# Antibody mutations at the surface of glutaredoxin-1

The surface this antibody covers on glutaredoxin-1 is made of helices, short strands and the loops beside them, with hydrophobic side chains lying among charged and polar ones. The binder is an Fv, a pair of heavy-chain and light-chain variable domains. All structures and binding effects described here are computed, and none is measured.

Target sequence: MAQQFVKAQIKGDKVVVFLKPTCPYCNMAEDVLSKYKFKPGHLVCVDISGRSDMDSVQDYFREITGARTVPRVFIGEQCIGGGSEVSALHRSGKLEAMLTSIEALQ

Starting antibody: VH: QVQLVQSGAEVKKPGASVKVSCKGSGYTFIYYNIHWVRQAPGQRLEWIGEIYPGINFTRYNQKFKGRVTLTVDISASTAYMELSSLRSEDTAVYYCARNLSFVYGLAIWGQGTLVTVSS VL: DVVMTQSPLSLPVTPGEPASISCRSSQSVEDDLGFILLNWYLQKPGQSPQLLIYGNSNRFSGVPDRFSGSGSGTDFTLKISRVEAEDVGVYYCMQELYGPETFGQGTKVEIK

Predicted starting complex, target first:
């Protein structure tokens, strides 16, 4: 099920990016996150573009976060939005502090 | 309907502490951050800090460092602001506010809590 | 801290006339994607602040179209095309790109 799939990816000490590889905002989110040195396995990019239930996965994003679009970025269990939100958090210094608080960085 | 309801007015002596509550309803509490903002009589709005309930992450205005603590009780959908070592200049109306969506705009405001610090 | 400077601080108006409020930031409040993290609030007498404009130019739900925000760089403007009696109160700009989040001094709009 789409719900079970999404929940299985989300962990309190990880950053999870649900994405489609051709999405420019997805590339932007990945570029920003790549500036940080994550512990192995604590930054997870999940490509949903090949899934038969992709629409159901995106419907579940809308249910739990208010938006069905990608990228959908979770820092721990909290959705922080997409590429523009990740960029804003990075520029303001909030992103580094949040990543440190969940112990995701080396 | 989305709303934030704050605890009632408080009168405190200098050196005491105050804890103001902010109960959210009509929305999923952990998806939005809560900001705290105060307004002394005749003064501008002043940001105190914010808390992200879903990750228990806090940020504080350095002006209040060491005196303010923000917490949440997720099961009660309630945020708290505790301010210690109160001074007369801490007399103000204290507001909680929720962001519009994700990380932008303070769309929903509590009714405010008057805290009066007098000897 | 990013300093937000409003002018005028007091703005007496006649109903039906336009009004314009300026807000200047001590540094750019634009993120890496070009979003301007500048908001406008109205605090009516005896009330909590209410959001008018977010992201420089987006009207919040239910805000009349006589309110508009614009600007770039460090200079921002809130315009009221035709002031109504219900528009009285104190208007604040706010930036939320750089911590601590900061507000302007406020502009008190009142009927002459």
């Amino acid at each position: 099920m789409a719900q079970q799939f999404v929940k299985a990816q989300i962990k309190g000490d990880k950053v999870v990016v649900f994405l489609k590889p051709t999405c420019p905002y997805c590339n932007m989110a990945e570029d920003v996150l790549s500036k940080y040195k994550f512990k192995p396995g604590h930054l997870v990019c999940v490509d949903i573009s090949g899934r038969s239930d992709m629409d159901s996965v995106q419907d579940y994003f809308r249910e739990i976060t208010g938006a069905r679009t990608v990228p959908r970025v979770f820092i721990g269990e909290q959705c922080i939005g997409g590429g523009s939100e990740v960029s804003a958090l990075h520029r303001s210094g909030k992103l580094e502090a949040m990543l440190t608080s969940i112990e995701a960085l080396q | 309907q989305v709303q934030l309801v704050q605890s009632g007015a408080e009168v405190k002596k200098p050196g005491a502490s105050v804890k103001v509550s902010c109960k959210g309803s009509g929305y999923t509490f952990i998806y939005y951050n809560i900001h705290w903002v105060r307004q002394a009589p005749g003064q501008r709005l002043e940001w105190i800090g914010e808390i992200y309930p879903g990750i228990n992450f806090t940020r504080y205005n350095q002006k209040f460092k060491g005196r303010v603590t923000l917490t949440v009780d997720i099961s009660a959908s309630t945020a708290y602001m505790e301010l210690s070592s109160l001074r007369s200049e801490d007399t103000a109306v204290y507001y909680c506010a929720r962001n519009l969506s994700f990380v932008y705009g303070l769309a929903i405001w509590g009714q405010g809590t008057l805290v009066t610090v007098s000897s | 801290d990013v300093v937000m400077t409003q002018s005028p601080l007091s703005l007496p108006v006649t109903p039906g006339e336009p009004a314009s409020i300026s807000c200047r930031s001590s540094q750019s409040v634009e993120d890496d994607l070009g979003f301007i993290l500048l908001n406008w609030y109205l605090q009516k007498p005896g009330q909590s602040p209410q959001l008018l404009i977010y992201g420089n130019s987006n009207r919040f739900s239910g805000v009349p179209d006589r309110f508009s925000g614009s600007g770039s760089g460090t200079d921002f403007t809130l315009k009221i095309s035709r002031v109504e009696a219900e528009d009285v109160g104190v208007y604040y700009c706010m930036q939320e790109l750089y911590g601590p989040e900061t507000f302007g001094q406020g502009t008190k709009v009142e009927i002459k």

Residues are numbered sequentially along each chain, not by an antibody scheme. Each mutant is built on the running best and compared with it.

## Heavy-chain G54H

Would heavy-chain G54H hurt how the antibody sticks to the target?

Yes, it is predicted to hurt badly, and the starting design stays the running best. Gly54, in CDR-H2, hydrogen-bonds through its backbone to target Gln78. With histidine there, the antibody cannot be placed reliably on the target. Glycine fits tight spaces and unusual backbone angles, and this loop may need one or both.

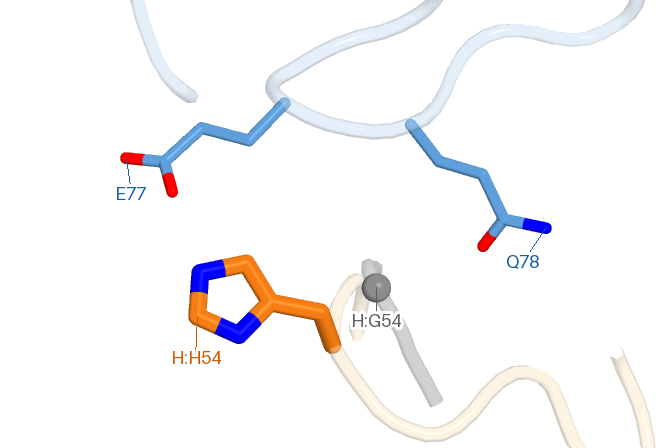
Heavy-chain G54H is laid onto the earlier pose near target Glu77 and Gln78, with the old residue gray, the new one orange and the target's residues blue. These views use one predicted model apiece and draw its polar contacts as dashes; the text counts only contacts that most of the models share.

## Light-chain Y98W

Is light-chain Y98W expected to improve, impair or maintain binding?

It likely maintains binding, and the running best keeps tyrosine. Tyr98, in CDR-L3, hydrogen-bonds to target Arg91, whereas tryptophan rests against that arginine. Heavy-chain Phe57 also gains contact with target Ser101. The added packing may roughly repay the lost hydrogen bond.

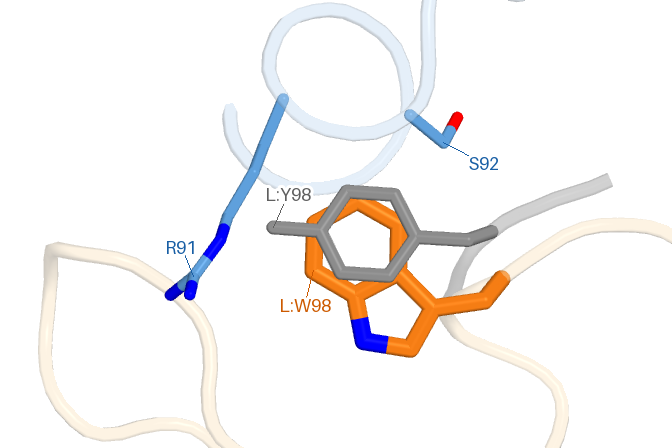
Light-chain Y98W appears beside target Arg91 and Ser92.

## Heavy-chain I55Y/light-chain E96Q

Does heavy-chain I55Y/light-chain E96Q weaken or strengthen the association?

It is predicted to weaken it greatly, so neither mutation is kept. Heavy-chain Ile55 nestles against target Gln78, Met98 and Ile102, while light-chain Glu96 only grazes target Lys94. The mutant has no dependable binding geometry. Tyrosine may be too bulky, or the lost negative charge may matter near the lysine, but the two effects cannot be separated.

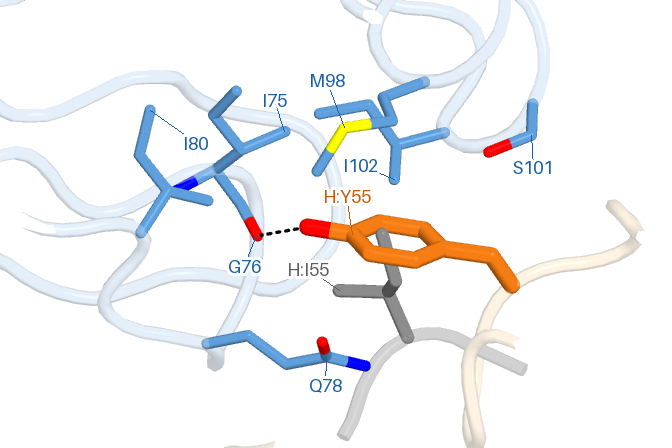
Heavy-chain I55Y is shown among target residues including Gln78, Met98 and Ile102.

## Heavy-chain R59Q/S101R

Would heavy-chain R59Q/S101R hurt binding?

No, it should help, and this mutant becomes the running best. Arg59, in CDR-H2, holds a positive charge close to the similarly charged target Lys94. Glutamine keeps the contact without that charge. In CDR-H3, Ser101 has no lasting target contact, and its arginine replacement just brushes target Thr65, Gly66 and Ala67. A hydrogen bond also forms between the backbones of heavy-chain Gly54 and target Glu77. Relief of repulsion is a plausible cause, though this pair alone cannot assign the credit.

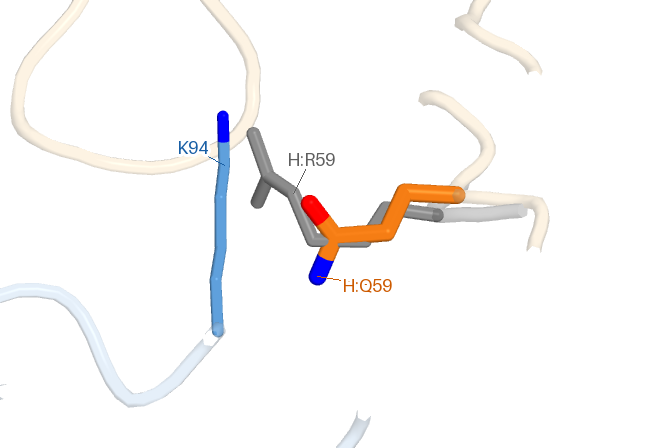
Heavy-chain R59Q is drawn with target Lys94.

## Heavy-chain Q59R

Is heavy-chain Q59R likely to improve, impair or maintain binding?

It likely impairs binding severely, so glutamine stays. The mutant restores the starting residue while keeping heavy-chain Arg101, which isolates position 59. Gln59 lies against target Lys94, but with arginine no convincing complex emerges. This supports the inference that a positive charge beside the lysine is costly.

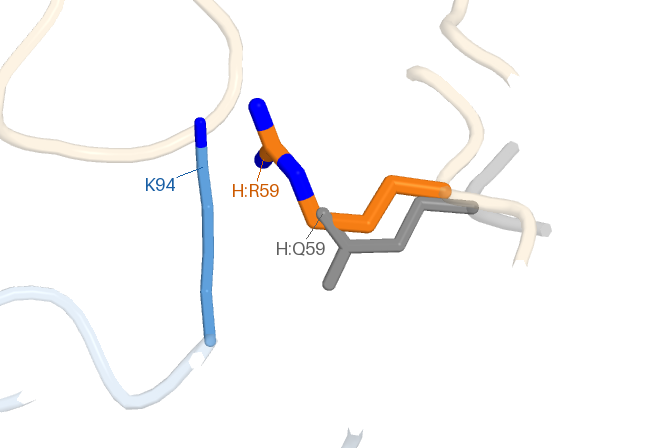
Heavy-chain Q59R appears next to target Lys94.

## Light-chain D32W

Does light-chain D32W weaken or strengthen the association?

The prediction is that it weakens it, and the mutation is dropped. In the running best, Asp32 of CDR-L1 forms a salt bridge with target Arg91. Tryptophan instead lies against target Met28, Val32 and Ser87 and hydrogen-bonds to the serine. Some packing is gained elsewhere, but heavy-chain Gly54 loses its backbone bond to target Glu77. The new contacts apparently do not make up for the lost polar ones.

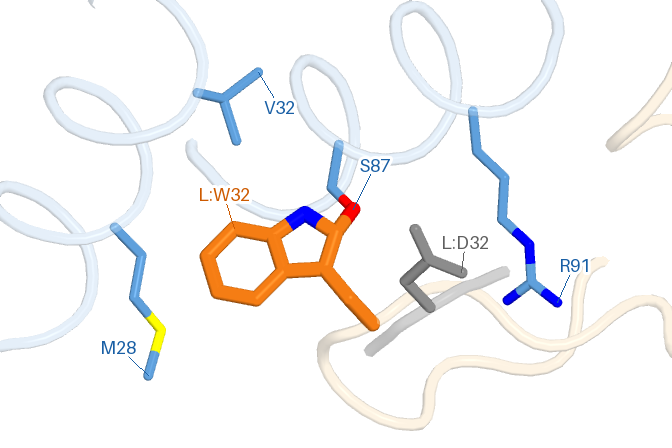
Light-chain D32W is shown with target Met28, Val32, Ser87 and Arg91.

## Heavy-chain F102P

Would heavy-chain F102P loosen the antibody's hold?

No, it should tighten it, and proline joins the running best. Phe102, in CDR-H3, spreads across target Thr65, Ala67, Arg72, Cys79, Ile80, Gly81 and Glu85, whereas proline meets only Ile80. Elsewhere, heavy-chain Tyr104 gains a hydrogen bond to target Ser84, heavy-chain Ile55 reaches target Ile102, and light-chain Phe35 reaches target Tyr25. Hydrogen bonds from heavy-chain Asn33 to target Gln78 and from heavy-chain Gly54 to target Glu77 disappear.

These exchanges do not clearly explain the gain. Proline restricts the backbone, so it may hold the loop in a shape that seats its neighbours better.

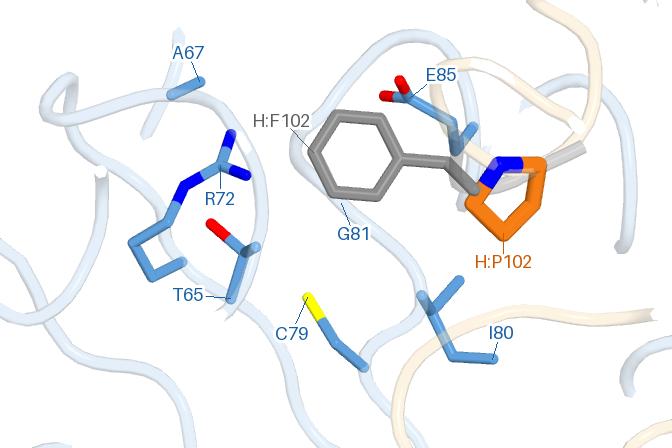
Heavy-chain F102P appears among target residues including Arg72, Ile80 and Glu85.

## Heavy-chain Q59R alongside Pro102

With heavy-chain Pro102 in place, should heavy-chain Q59R improve, impair or maintain binding?

It likely impairs binding greatly, and glutamine again stays. Both side chains touch target Lys94, but arginine brings like charges together, and light-chain Leu97 loses contact with target Ala88. A large penalty in both backgrounds strengthens the case for repulsion.

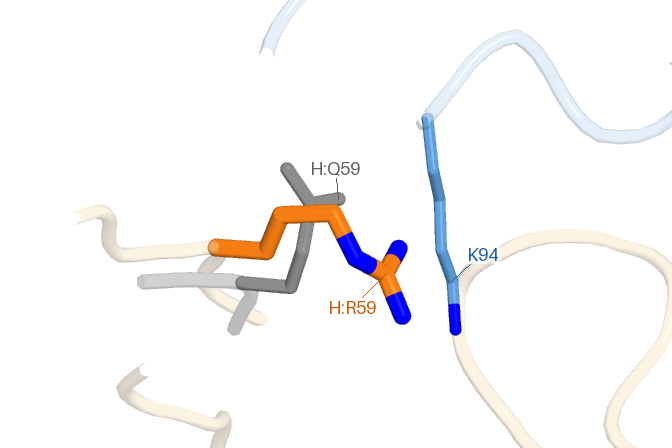
Heavy-chain Q59R is pictured beside target Lys94.

## Light-chain S28D/D31I

Does light-chain S28D/D31I weaken or strengthen the association?

It is predicted to do neither, and the running best is unchanged. In CDR-L1, Ser28 skims target Arg91, while aspartate there finds no steady partner. Light-chain Asp31 lightly touches target Ser84, Ser87, Ala88 and Arg91, and isoleucine settles against Ser84 and Ala88. Light-chain Leu33 meanwhile loses target Ser87. Small gains and losses may cancel.

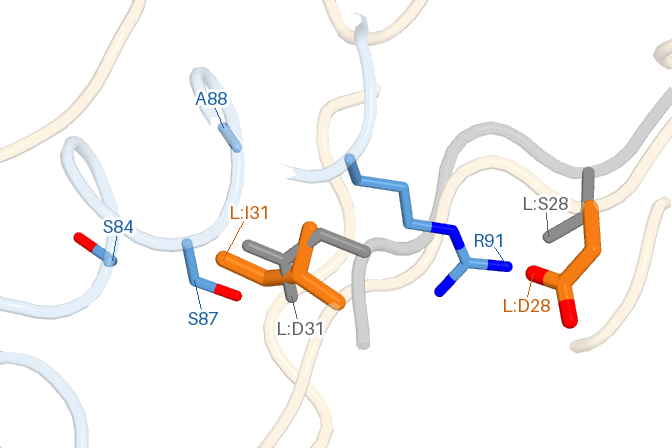
Light-chain S28D/D31I is drawn with target Ser84, Ser87, Ala88 and Arg91.

## Heavy-chain Y104F

Would heavy-chain Y104F hurt binding?

No, it likely has no real effect, and tyrosine is retained. Tyr104, in CDR-H3, hydrogen-bonds to target Ser84 and leans on target Glu85. Phenylalanine lacks the hydroxyl but lies against both residues, which suggests that the ring does most of the work.

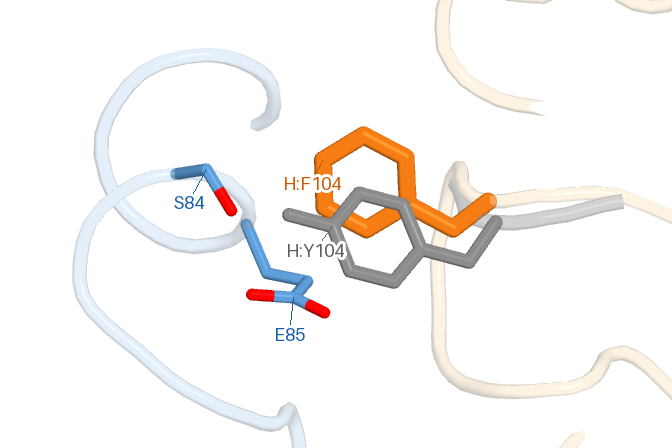
Heavy-chain Y104F appears with target Ser84 and Glu85.

## Heavy-chain Y31F/E50D

Is heavy-chain Y31F/E50D expected to improve, impair or maintain binding?

It likely impairs binding, and both mutations are left behind. In CDR-H1, Phe31 keeps the tyrosine's contacts with target Ile64 and Phe74 and its backbone hydrogen bond to Gln78, but trades Glu77 for Cys79. In CDR-H2, Asp50 keeps the salt bridge to target Lys94. Such similar contacts leave the loss unexplained, and either mutation could be responsible.

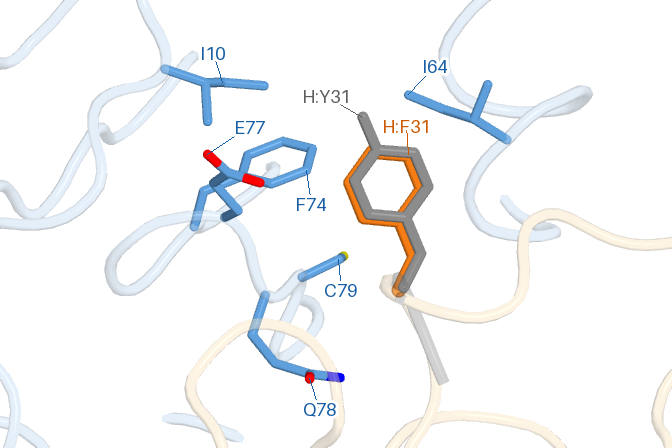
Heavy-chain Y31F is shown with target residues including Ile64, Phe74, Glu77, Gln78 and Cys79.

## Heavy-chain Y52T

Does heavy-chain Y52T weaken or strengthen the association?

It should weaken it sharply, so tyrosine remains. Tyr52, in CDR-H2, lies across target Gln78 and Met98, and the threonine mutant finds no trustworthy fit. A short, branched side chain probably cannot fill the space that the ring occupies.

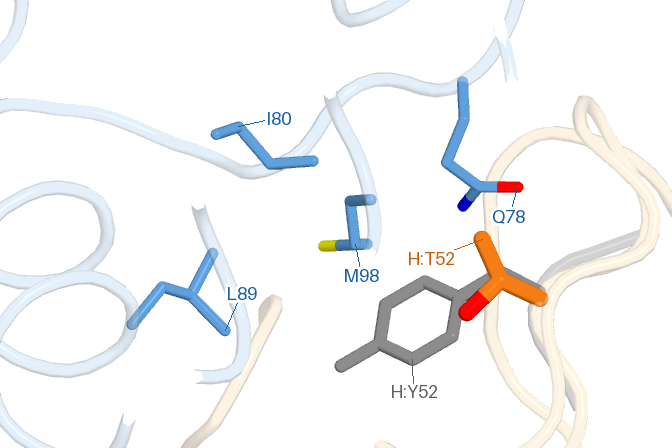
Heavy-chain Y52T is drawn with target Gln78, Ile80, Leu89 and Met98.

## Heavy-chain Y52R/Y104F

Would heavy-chain Y52R/Y104F hurt how the antibody sticks?

Yes, it is predicted to hurt a great deal, and the pair is discarded. In the running best, Tyr52 meets target Gln78 and Met98, and Tyr104 meets target Ser84 and Glu85. The mutant's placement is too uncertain to yield contacts. Since Y104F alone changes little, Y52R is the likelier cause, perhaps because a flexible, charged side chain is a poor substitute for a ring against methionine.

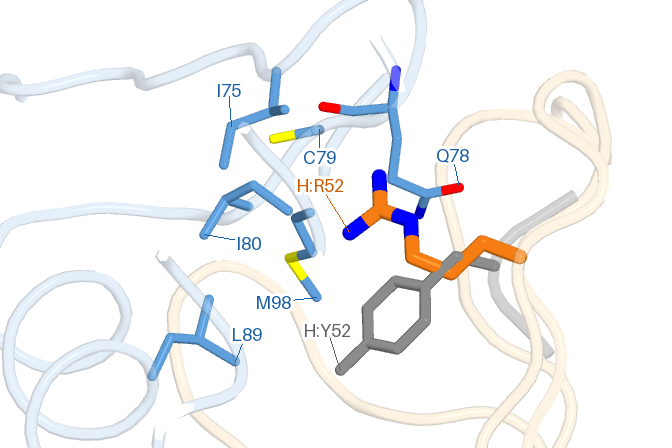
Heavy-chain Y52R is laid onto the earlier pose among target residues including Gln78, Ile80 and Met98.

## Heavy-chain Y104K

Should heavy-chain Y104K improve, impair or maintain binding?

It likely impairs binding drastically and is not kept. Tyrosine engages target Ser84 and Glu85, but with lysine the complex has no reliable arrangement, despite the opposite charge on that glutamate. Because phenylalanine is tolerated, the position seems to need a broad aromatic surface.

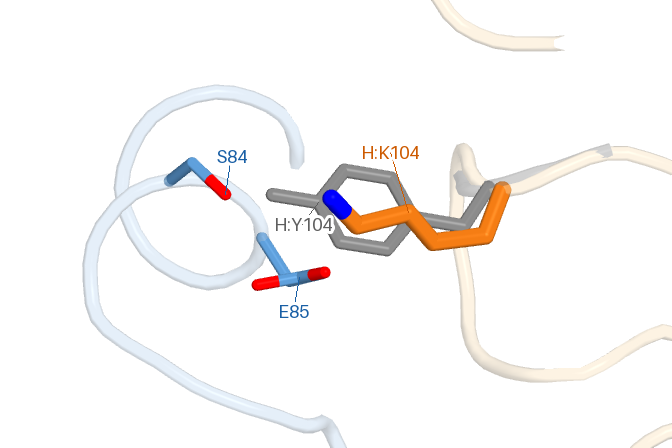
Heavy-chain Y104K is pictured with target Ser84 and Glu85.

## Heavy-chain R101Q/light-chain D32E

Does heavy-chain R101Q/light-chain D32E weaken or strengthen the association?

It is expected to weaken it, so the running best stands. Heavy-chain Arg101 now forms a salt bridge with target Glu85, although it also sits near the positive target Arg72. Glutamine instead hydrogen-bonds to the backbone of target Thr65. Light-chain Asp32 grazes target Ser87, His90 and Arg91, and glutamate grazes only His90 and Arg91. Heavy-chain Tyr104 loses its hydrogen bond to target Ser84, while heavy-chain Phe57 gains target Ser101. The lost salt bridge may matter, but neither mutation is tested alone.

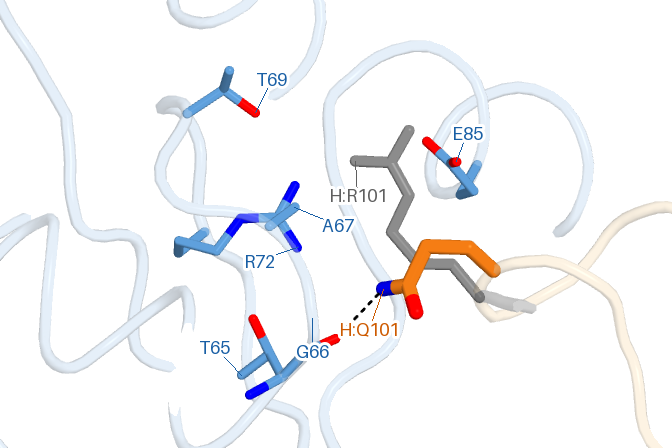
Heavy-chain R101Q appears among target residues including Thr65, Arg72 and Glu85.

## Light-chain L33Y

Would light-chain L33Y hurt binding?

No, it should actually help, and it is carried into the running best. Leu33, in CDR-L1, rests on target Met28 and Ser87. Tyrosine keeps both, extends to target Val32 and hydrogen-bonds to target Asp31. Heavy-chain Ile55, Phe57 and Tyr104 also gain packing against target Gly76, Ser101 and Ser84, respectively. A ring with a polar tip appears well matched to a helix that carries an acid beside hydrophobic residues.

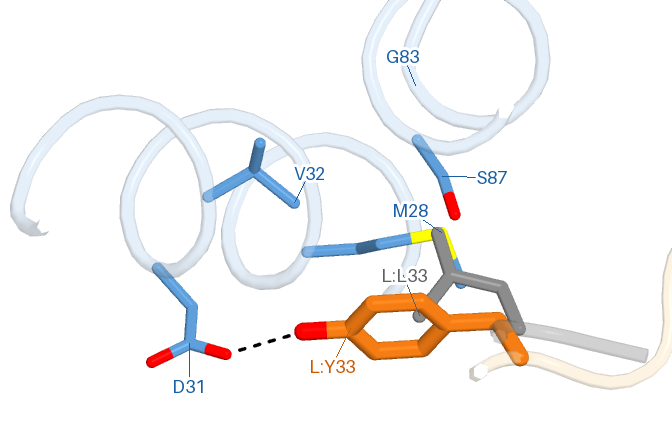
Light-chain L33Y is shown with target Met28, Asp31, Val32, Gly83 and Ser87.

## Heavy-chain G54R

Is heavy-chain G54R expected to improve, impair or maintain binding?

It likely impairs binding, so glycine stays. Arginine preserves the backbone hydrogen bond to target Gln78, lies along target Glu77 and Gln78, and forms a salt bridge with the glutamate. However, heavy-chain Tyr31 loses target Phe74 and Cys79, and heavy-chain Ile55 loses target Ile75. Together with the histidine result, this suggests that a large side chain here disturbs the surrounding fit.

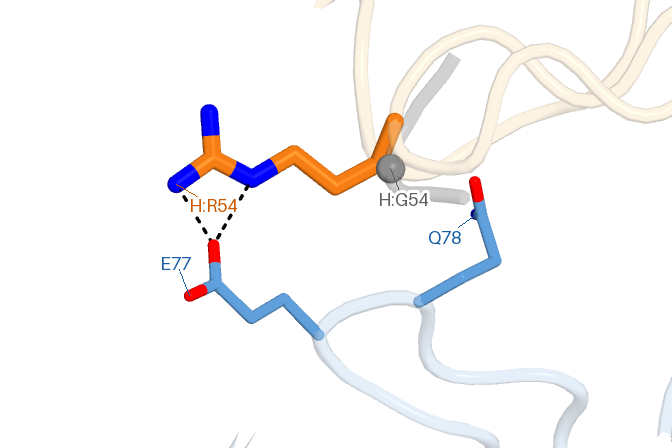
Heavy-chain G54R is drawn beside target Glu77 and Gln78.

## The resulting design

Which design ranks highest?

It is the one carrying heavy-chain R59Q/S101R/F102P and light-chain L33Y. It is predicted to bind far better than the start, with moderate confidence in the modelled interface.

Final antibody: VH: QVQLVQSGAEVKKPGASVKVSCKGSGYTFIYYNIHWVRQAPGQRLEWIGEIYPGINFTQYNQKFKGRVTLTVDISASTAYMELSSLRSEDTAVYYCARNLRPVYGLAIWGQGTLVTVSS VL: DVVMTQSPLSLPVTPGEPASISCRSSQSVEDDYGFILLNWYLQKPGQSPQLLIYGNSNRFSGVPDRFSGSGSGTDFTLKISRVEAEDVGVYYCMQELYGPETFGQGTKVEIK

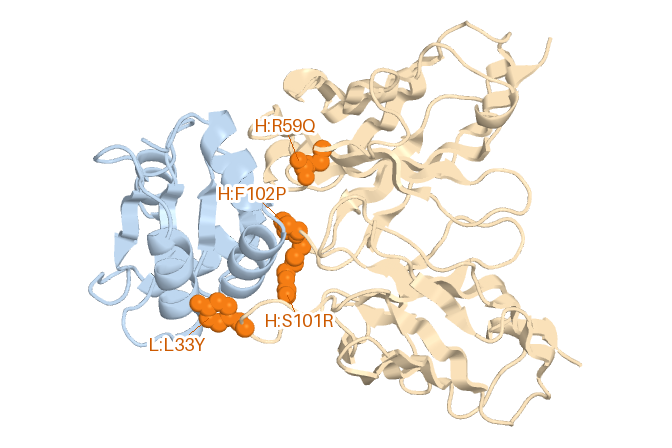
The whole final complex shows the target in pale blue and the antibody in pale orange, with side chains that differ from the start as orange spheres.

## What does this target want from a binder?

Around target Gln78 and Met98, the predictions favor close packing from heavy-chain Tyr31, Tyr52, Ile55 and Phe57, with a ring kept at position 52 and glycine at 54. Target Lys94 pairs with heavy-chain Glu50 and light-chain Glu101, and neutral glutamine is favored beside it at heavy-chain position 59.

Near target Ser84 and Glu85, the favored CDR-H3 has proline at 102 and an aromatic ring at 104, where the hydroxyl seems optional. Its Arg101 pairs with target Glu85, though the benefit of that residue alone is unproven. On the light chain, Tyr33 suits the patch formed by target Met28, Asp31 and Val32. Target Arg91 is served by light-chain Asp32 and by either tyrosine or tryptophan at light-chain position 98.

The predictions disfavor arginine at heavy-chain position 59, large side chains at 54, loss of the rings at 52 or 104, and tryptophan at light-chain position 32. They also caution against judging a side chain by its own contacts, since an added salt bridge can accompany weaker predicted binding and a smaller footprint can accompany stronger.